Mutating an antibody Fv against a DUF2158 domain-containing protein

A proline, flanked by isoleucine and methionine in a loop of the DUF2158 domain-containing protein, was the landmark of the site that this antibody Fv faced. Acidic residues led into the loop, a tyrosine followed the methionine, and strands and a helix made up the surrounding surface.

Target sequence: MTTTITVKAGHGWPVRVQGIDPHTSEDIPMYSGLVAAGETRDFICHSAMDLRIHEIQPDEVAAEKAATDATTAA

Starting Fv: VH: QVQLVESGGGLVQPGGSLRLSCAASGFTFYYYYMSWVRQAPGKGLEWVSAIGDFSSSTYYADSVKGRFTISRDNSKNTLYLQMNSLRAEDTAVYYCARFDYDYSSGYGLGVWGQGTLVTVSS VL: QSALTQPASVSGSPGQSITISCTGTSSDIGGGFDVSWYQQHPGKAPKLMIYGDSNRPSGVSNRFSGSKSGNTASLTISGLQAGDEADYYCSSYDLSAKEFVFGTGTKVEIK

Co-folded model of the target and the binder:
């Protein structure tokens, strides 16, 4: 049996859900994704990881894109 | 009509470089973590790299760490893999793949491109 | 580089059931990380057949079923058909290696 967590982005902003590796504190791509504004998604929740849930603000989107682009340019 | 189309494969000598591209269409690209998976001729699947959505953690298999760089351009719906210091062992078909993350319908690498062949040979 | 262990091949007659094993370690399957299964026909990209140990994506036949116990996952194909001849890969996450891992692959043959 697999526990799931339902995330509804009802405020109108996207919601990032991340599966977190407890040893590195980094997100695990297989367990991570973005819930679009107004959408609902189910995520796996299991004992070997944590879930981090963050509502994304517009200025965060711009800042995070800049950081992604910087790693691309290196 | 969700689609991923890879390009940029070819023949390169050991020590050389190539840049792979993956054009995405039919879905909102920046919502999804993306991955590269490779398959040497006649061999199994090997995970290579992954990248997150915006603030993007990048992830690499130990076999490519320090030589390959994953990146994305969300304004162009394109995923990239810059491959440097190529070795014969890097010869493979390289697939672009999307992490699906809705447990009610699919969870894992649910969308794949057709692959692009990289041959590293002197 | 670790890989999940699968038999090199499994064969069956049309209409029979076959089972493909996938064995990992305590750092991946045995650590509670879920298993996915992929089908790959020659010259084609892999297709997700099972996720979350036992769930089928939309459009995948209920002839395909998955299970997991301890360090071992299994894919069962019932009512074996010619179209099931393909390579099958399991996958999981390896916490200690910090990598996604695929199994060694199993060729399914119809005899």
């Amino acid at each position: 049996m697999t526990t799931t967590i339902t995330v509804k982005a009802g405020h109108g902003w996207p919601v990032r859900v991340q599966g977190i590796d407890p040893h590195t504190s980094e997100d695990i791509p297989m367990y991570s994704g973005l819930v679009a504004a107004g959408e609902t998604r189910d995520f796996i929740c299991h004992s070997a990881m944590d879930l981090r849930i963050h509502e994304i603000q517009p200025d965060e989107v711009a800042a995070e894109k800049a950081a992604t682009d910087a790693t691309t340019a290196a | 009509q969700v689609q991923l189309v890879e390009s940029g494969g070819g023949l390169v000598q050991p020590g050389g470089s190539l840049r792979l591209s993956c054009a995405a269409s039919g879905f909102t690209f920046y919502y999804y973590y993306m991955s590269w998976v490779r398959q040497a001729p006649g061999k199994g699947l090997e995970w290579v790299s992954a990248i997150g959505d915006f603030s993007s953690s990048t992830y690499y298999a130990d076999s490519v760490k320090g030589r390959f760089t994953i990146s994305r351009d969300n304004s162009k719906n394109t995923l990239y893999l810059q491959m440097n210091s190529l070795r014969a062992e890097d010869t493979a078909v390289y697939y672009c793949a999307r992490f699906d993350y809705d447990y009610s319908s699919g969870y894992g690498l649910g969308v794949w491109g057709q692959g692009t062949l990289v041959t590293v040979s002197s | 580089q670790s890989a999940l262990t699968q038999p090199a091949s499994v064969s069956g007659s049309p209409g029979q059931s076959i089972t493909i094993s996938c064995t990992g370690t305590s750092s991946d399957i045995g650590g509670g990380f879920d298993v996915s299964w992929y089908q790959q026909h020659p010259g084609k990209a892999p297709k997700l057949m099972i996720y979350g140990d036992s769930n089928r994506p939309s459009g995948v036949s209920n002839r395909f079923s998955g299970s997991k116990s301890g360090n071992t996952a299994s894919l069962t194909i019932s009512g074996l058909q010619a179209g099931d001849e393909a390579d099958y890969y399991c996958s999981s996450y390896d916490l200690s290696a910090k990598e996604f891992v695929f199994g060694t692959g199993t060729k399914v043959e119809i005899k």

All structures and outcomes here came from computation, and none was checked by experiment. Numbering runs sequentially along each chain, with no antibody scheme applied. Binder residues carry VH or VL, and residues without a prefix belong to the target. Each mutant was built on and compared with the reference, meaning the best design up to that point.

1. VH A50F, in CDR-H2, was neither favored nor disfavored by the calculation. The alanine had rested against Pro29, and the phenylalanine did the same with no new partner to show for its size. Hydrogen bonds from VH Tyr33 to Asp27 and from VH Tyr107 to the Ile44 backbone disappeared. There was apparently room for a ring, but no net reward, and the mutation was not kept.

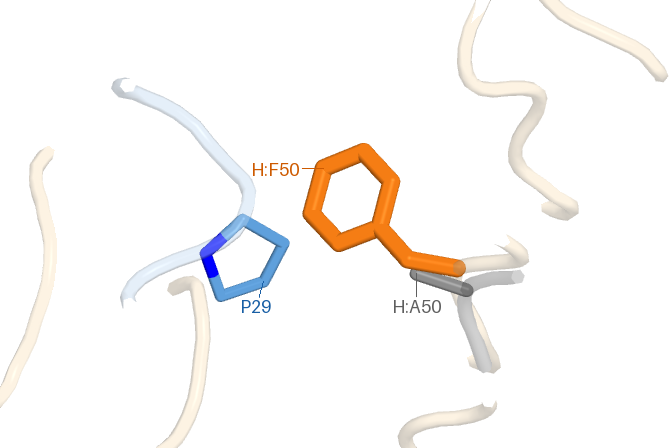
VH A50F beside Pro29, with the old side chain in gray, the new one in orange and target residues in blue. The close-ups each come from a single predicted structure, whose polar contacts are dashed; the discussion ignores those that don't recur across predictions.

2. VL K98Q, in CDR-L3, was predicted to be tolerated, without improving anything. The lysine had only grazed Thr24, whereas the glutamine hydrogen-bonded to Glu26. A polar bond at the rim competes with water, which may be why trading a positive charge for it made little difference. The reference stood.

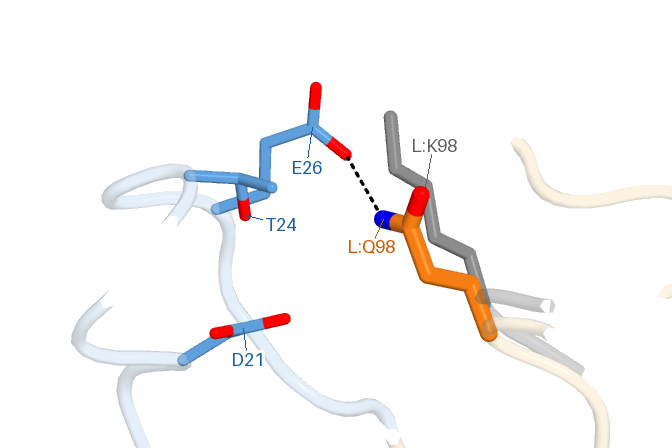
VL K98Q with Asp21, Thr24 and Glu26.

3. VH S104N + VL F33Y came out level with the reference by the score. In CDR-H3, the asparagine turned a marginal contact with Asp42 into a hydrogen bond, but VH Asp102 lost its bond to that residue's backbone. In CDR-L1, the phenylalanine had lain against Tyr31 and Ala48, while the tyrosine merely brushed them and Ile28. Gains and losses may have canceled, and neither mutation was retained.

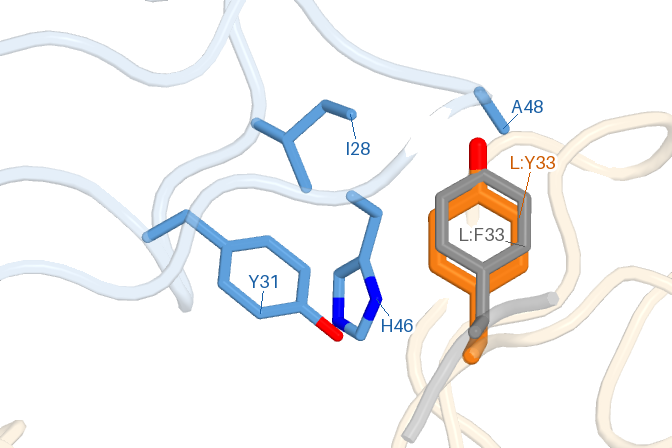
VL F33Y with Ile28, Tyr31, His46 and Ala48.

4. VH Y33F, in CDR-H1, was expected neither to help nor to hurt. Removing the hydroxyl removed the hydrogen bond to Asp27, but the ring still covered Pro29, Ser32 and Gly33. Elsewhere, VH Phe54 reached Ile56 and VH Tyr107 lost its bond to the Ile44 backbone. The ring seemed to matter more than the hydroxyl in this background, though the tyrosine stayed.

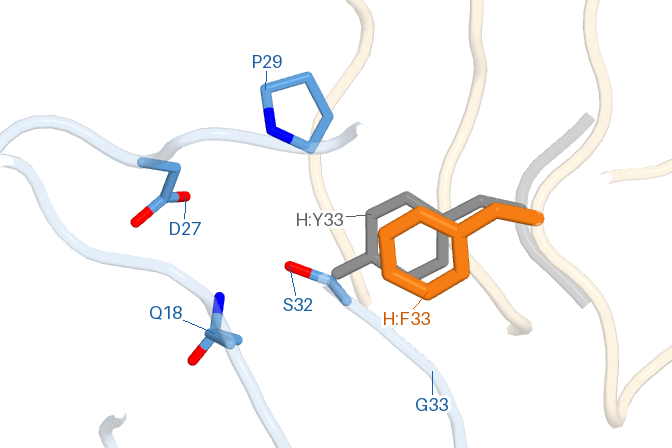
VH Y33F with Gln18, Asp27, Pro29, Ser32 and Gly33.

5. VL F100Y, in CDR-L3, left the predicted binding about where it was. The phenylalanine had contacted both Pro29 and Met30, and the tyrosine held only Met30, while VH Tyr33 picked up a hydrogen bond to Gln18. The added hydroxyl found no target partner on this nonpolar patch, and the mutation was set aside.

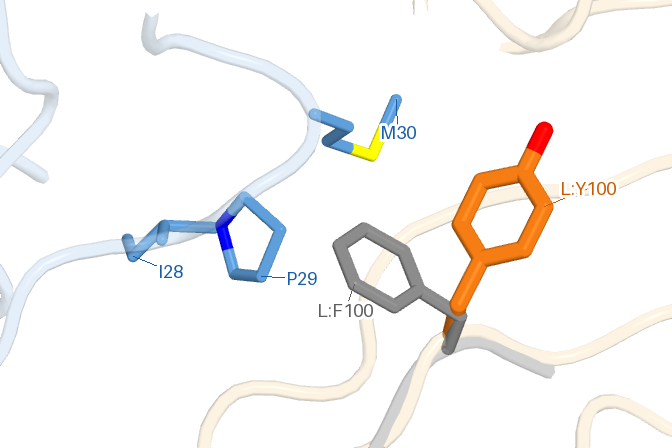
VL F100Y with Ile28, Pro29 and Met30.

6. VH F99D, at the base of CDR-H3, was favored by the calculation. The phenylalanine had pressed against Pro29 and Met30, and the aspartate made no lasting target contact. VL Tyr93 gained Pro29, but VH Ala50 lost it, and the hydrogen bond from VL Asp34 to Tyr31 went too. These contacts did not readily explain the gain. Perhaps removing a bulky ring let the target loop settle better against VL. This mutant became the reference.

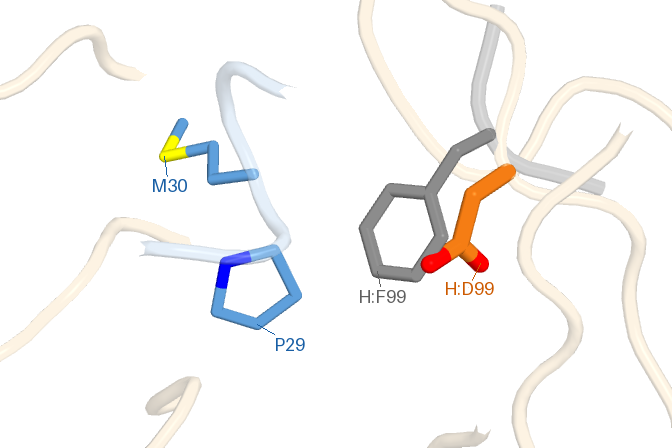
VH F99D with Pro29 and Met30.

7. VL Y93F + VL F100H, both in CDR-L3, was inferior by the score and was discarded. VL Tyr93 had spanned Ile28, Pro29 and Met30, and its replacement let go of Met30. The histidine kept Met30 but gave up Pro29. VL Phe33 also lost His46, while VH Tyr30 gained Leu34. Thinner coverage of the hydrophobic loop was a plausible cause, although VL F100Y had shed Pro29 without penalty, and neither mutation here could be blamed alone.

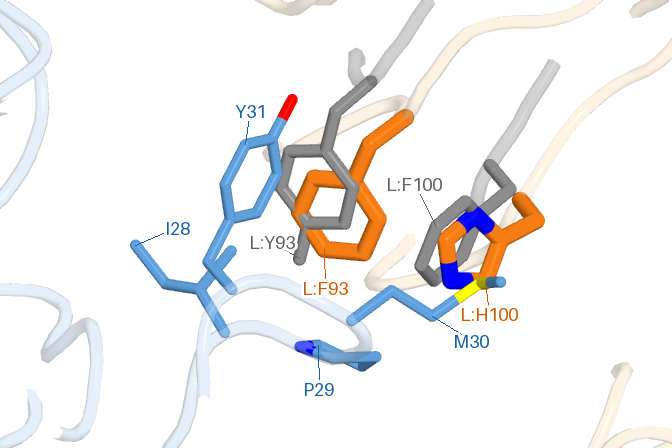
VL Y93F + VL F100H with Ile28, Pro29, Met30 and Tyr31.

8. VH Y107G, in CDR-H3, was expected to hurt. The tyrosine had nestled against Tyr31 and Ile44 and hydrogen-bonded to the Ile44 backbone, linking the target's loop to a strand. Glycine preserved none of this. The likely costs were lost buried surface and a more flexible CDR-H3, so the tyrosine remained.

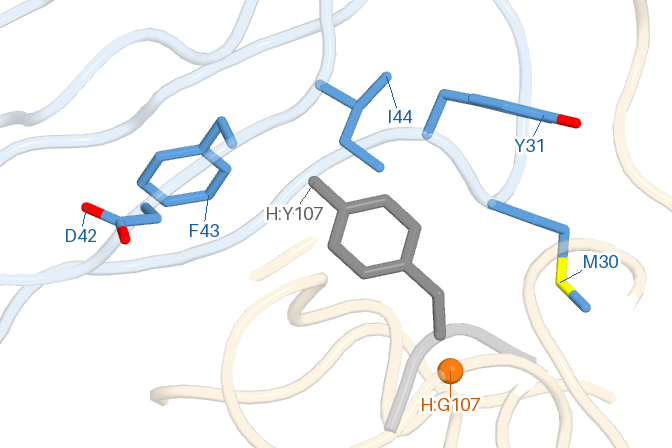
VH Y107G with Met30, Tyr31, Asp42, Phe43 and Ile44.

9. VH Y31A, in CDR-H1, was predicted to be advantageous. The tyrosine had touched Leu34 and Ala36, and alanine was enough to keep Leu34. Across the interface, VL Phe33 gained Met30 and VL Asp34 recovered its hydrogen bond to Tyr31. The large ring was evidently dispensable, and trimming it may have let the whole Fv seat better. The mutation joined VH F99D in the reference.

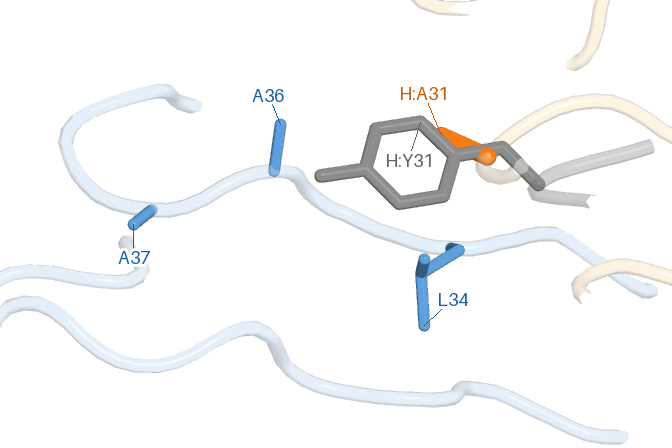
VH Y31A with Leu34, Ala36 and Ala37.

10. VL D34T + VL Y93W was strongly disfavored by the calculation. In CDR-L1, the aspartate had held Tyr31 through close contact and hydrogen bonds, including one from its backbone, whereas threonine scarcely reached Met30 or Tyr31. The tryptophan in CDR-L3 met the same Ile28, Pro29 and Met30 as the tyrosine had. Losing the grip on Tyr31 was the visible defect, but crowding by the larger ring could not be excluded. Both were dropped.

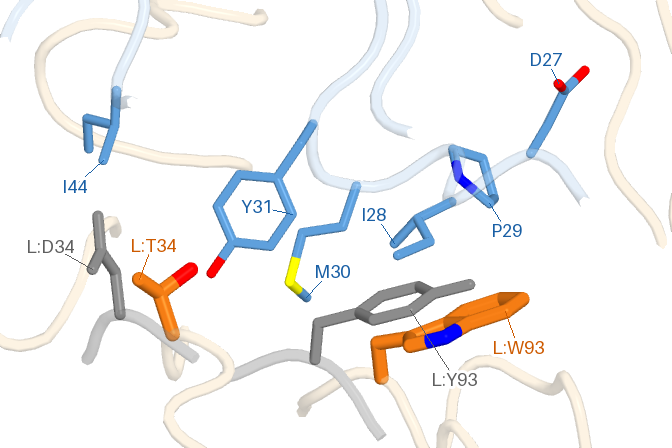
VL D34T + VL Y93W with Asp27, Ile28, Pro29, Met30, Tyr31 and Ile44.

11. VH Y32D + VH F54L proved superior by the score. In CDR-H1, a tyrosine that had only skimmed Arg41 became an aspartate with no stable target contact. In CDR-H2, the phenylalanine had contacted Ile56, Val61 and Glu64, with a backbone hydrogen bond to Thr68, and leucine retained just Ile56. The gains appeared at VH Tyr101, which now leaned on Tyr31 and made hydrogen bonds from its own backbone to Arg41 and to the backbone of Ile44. Shedding the rings may have let CDR-H3 fit that strand more closely. Both mutations entered the reference, their separate shares unknown.

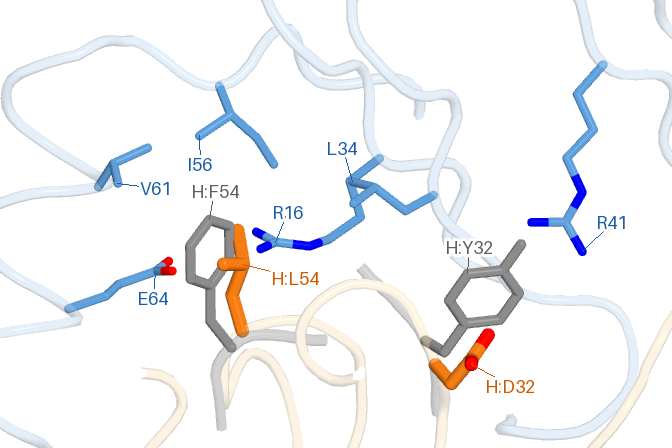
VH Y32D + VH F54L with Arg16, Leu34, Arg41, Ile56, Val61 and Glu64.

12. VH Y33W + VL F33L, in CDR-H1 and CDR-L1, was predicted to be very damaging. The tryptophan kept Pro29 and Ser32 and added Met30, but hydrogen-bonded to Ser32 where the tyrosine had bonded to Gln18. The leucine kept Tyr31 and His46 and exchanged Met30 for Ala48. The Fv shifted, and despite some new contacts, CDR-H2 lost its hold on Ile56, Arg16 and Asp27. Enlarging one side chain beside the loop while shrinking another probably upset the fit, and the pair was rejected.

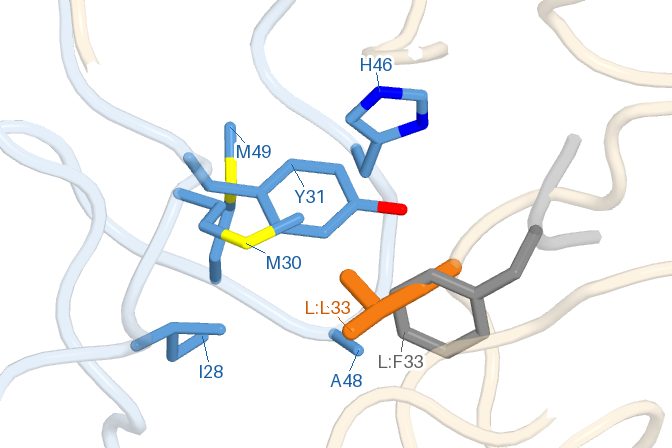
VL F33L with Ile28, Met30, Tyr31, His46, Ala48 and Met49.

13. VL G31S + VL F100M fell far below the reference by the score and was not adopted. The CDR-L1 glycine had made a backbone hydrogen bond to His46, while serine made only glancing contact with Ser47 and Ala48. Methionine in CDR-L3 kept Met30 but not Pro29. VL Asp34 took up a bond to His46 and VH Tyr59 switched from Gln18 to Asp27, but VH Leu54 lost Ile56 and VH Tyr101 lost Tyr31. Glycine may have allowed a backbone shape that serine resisted, though the loss of the aromatic ring could also have contributed.

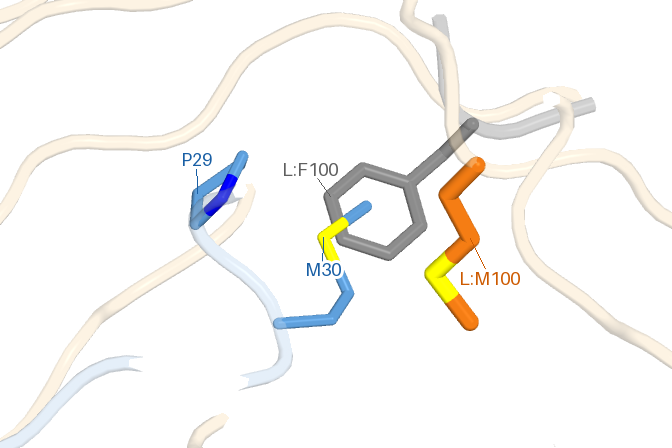
VL F100M with Pro29 and Met30.

14. VH Y101Q + VL D34L was expected to hurt badly. The CDR-H3 tyrosine had contacted Tyr31 and Phe43 and hydrogen-bonded to Arg41 and the Ile44 backbone, whereas glutamine simply lay against Arg41. The CDR-L1 leucine kept the backbone bond to Tyr31, but its side chain could not hydrogen-bond and moved from Met30 and Tyr31 to Ile44 and His46. The binder changed position, losing CDR-H2 contacts with Ile56, Arg16 and Gln18. Weakening the hold on Tyr31 from both chains at once was a likely cause, and neither mutation was kept.

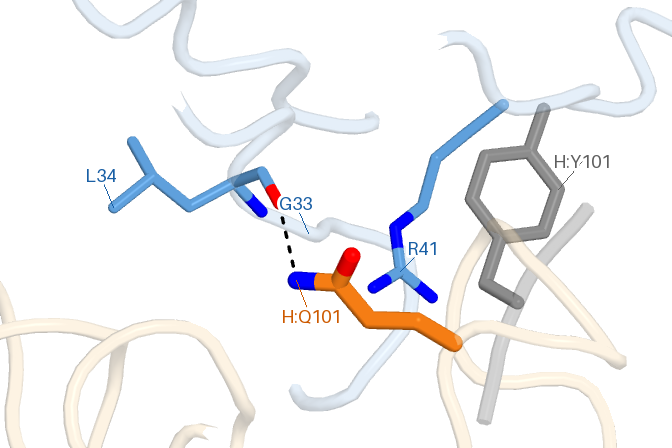
VH Y101Q with Gly33, Leu34 and Arg41, the old binder overlaid on the new pose.

15. VL S92N, in CDR-L3, was heavily disfavored by the calculation. Serine and asparagine alike hardly reached Met30, so direct contacts did not explain it. Elsewhere, VH Tyr33 and VH Tyr59 lost their hydrogen bonds to Gln18, and VL Asp34 came away from Met30. The larger side chain may have disturbed the packing behind the binding surface. Serine was retained.

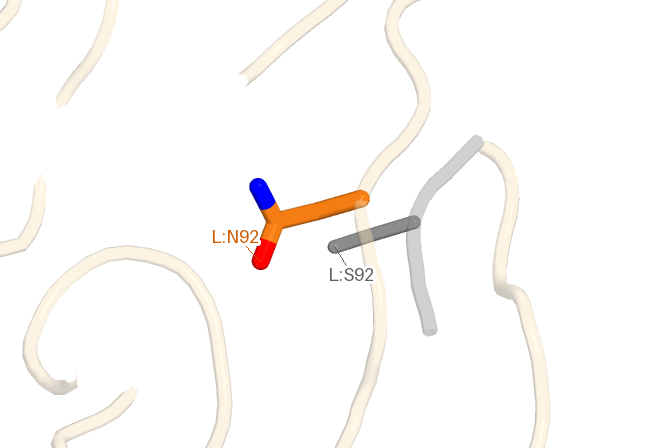
VL S92N, with no target residue near enough to be drawn.

16. VL Y93I, in CDR-L3, was markedly inferior by the score. The tyrosine had stretched across Ile28, Pro29 and Met30, while isoleucine reached Met30 and Tyr31 instead. The complex rearranged: VH Tyr33 left Gln18 and Pro29 for Met30, and VH Leu54 left Ile56. Hydrophobicity alone was apparently not enough, since a short, branched side chain could not supply the same flat surface. The reference was unchanged.

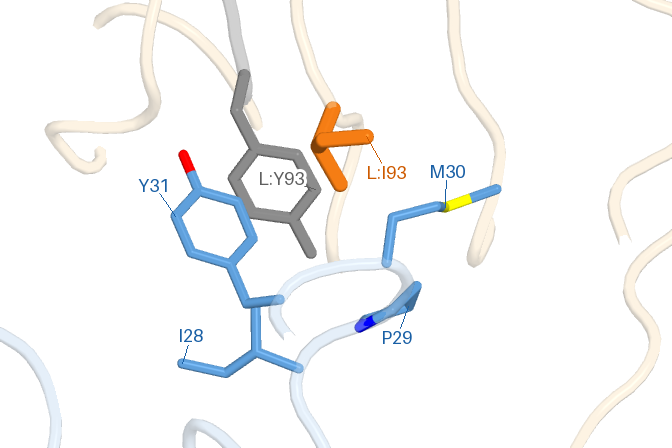
VL Y93I with Ile28, Pro29, Met30 and Tyr31.

17. VH L54I, in CDR-H2, was predicted to be damaging. Leucine had sat against Ile56, but its isomer contacted the charged Arg16 and Glu64 instead. VH Ser56 lost Arg16 and VH Ser57 lost its hydrogen bond to Asp27, though VH Tyr33 gained Gly33. Phenylalanine and leucine had both been able to reach Ile56, so branching next to the backbone probably suited this turn poorly. Leucine stayed.

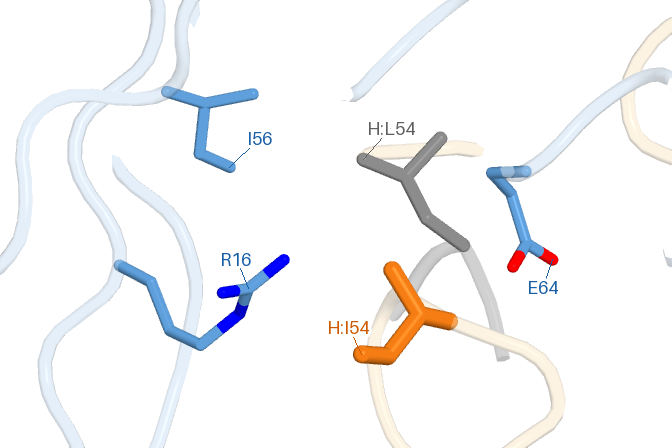
VH L54I with Arg16, Ile56 and Glu64.

18. VH Y59F, in CDR-H2, was predicted to be tolerated, with no real change. The hydrogen bond to Gln18 went with the hydroxyl, but the ring still lay along Asp27, Ile28 and Pro29, and VL Lys98 gained contact with Asp21. As with VH Y33F, the ring appeared to do most of the work. The mutation was not taken up.

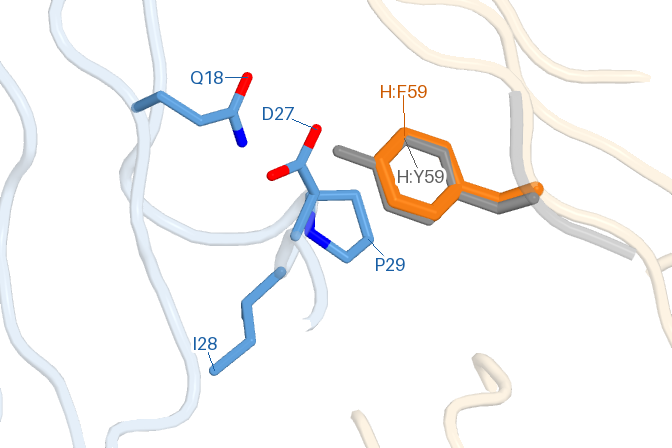
VH Y59F with Gln18, Asp27, Ile28 and Pro29.

The best design overall was mutant 11, which carried VH Y31A + Y32D + F54L + F99D and the original VL. It was far superior to the starting Fv by the score, although its modelled interface was only moderately confident.

Final Fv: VH: QVQLVESGGGLVQPGGSLRLSCAASGFTFYADYMSWVRQAPGKGLEWVSAIGDLSSSTYYADSVKGRFTISRDNSKNTLYLQMNSLRAEDTAVYYCARDDYDYSSGYGLGVWGQGTLVTVSS VL: QSALTQPASVSGSPGQSITISCTGTSSDIGGGFDVSWYQQHPGKAPKLMIYGDSNRPSGVSNRFSGSKSGNTASLTISGLQAGDEADYYCSSYDLSAKEFVFGTGTKVEIK

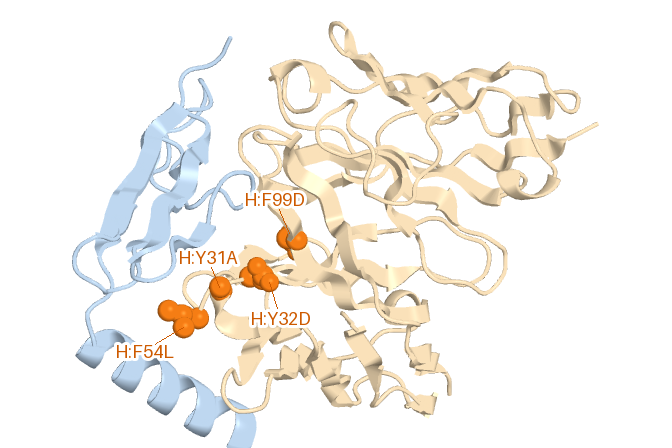
The final complex, with the target in pale blue, the binder in pale orange and the side chains that differ from the start as orange spheres.

The predictions favored a binder that surrounded the target's Ile28, Pro29, Met30 and Tyr31 with aromatic rings: VH Tyr33, Tyr59, Tyr101 and Tyr107, and VL Phe33, Tyr93 and Phe100. Single mutations supported the need for VH Tyr107 and VL Tyr93, and suggested that phenylalanine could serve at VH 33 and 59. The polar anchors were VL Asp34 on Tyr31, the VL Gly31 backbone on His46, and VH Tyr101 along the strand from Arg41 to Ile44, though these were only ever mutated in pairs. Salt bridges from VH Asp53 to Arg16 and from VL Lys98 to Glu26 completed the modelled site.

Around that core, the calculation preferred less bulk: alanine at VH 31, aspartate at VH 99, serine at VL 92, and aspartate at VH 32 together with leucine at VH 54, facing Ile56. It argued against stripping the rings from VH 107 or VL 93, putting isoleucine at VH 54 and enlarging VL 92. Pairs that replaced a polar anchor or brought tryptophan against the target loop also fared poorly, and new hydrogen bonds at the rim brought no predicted gain.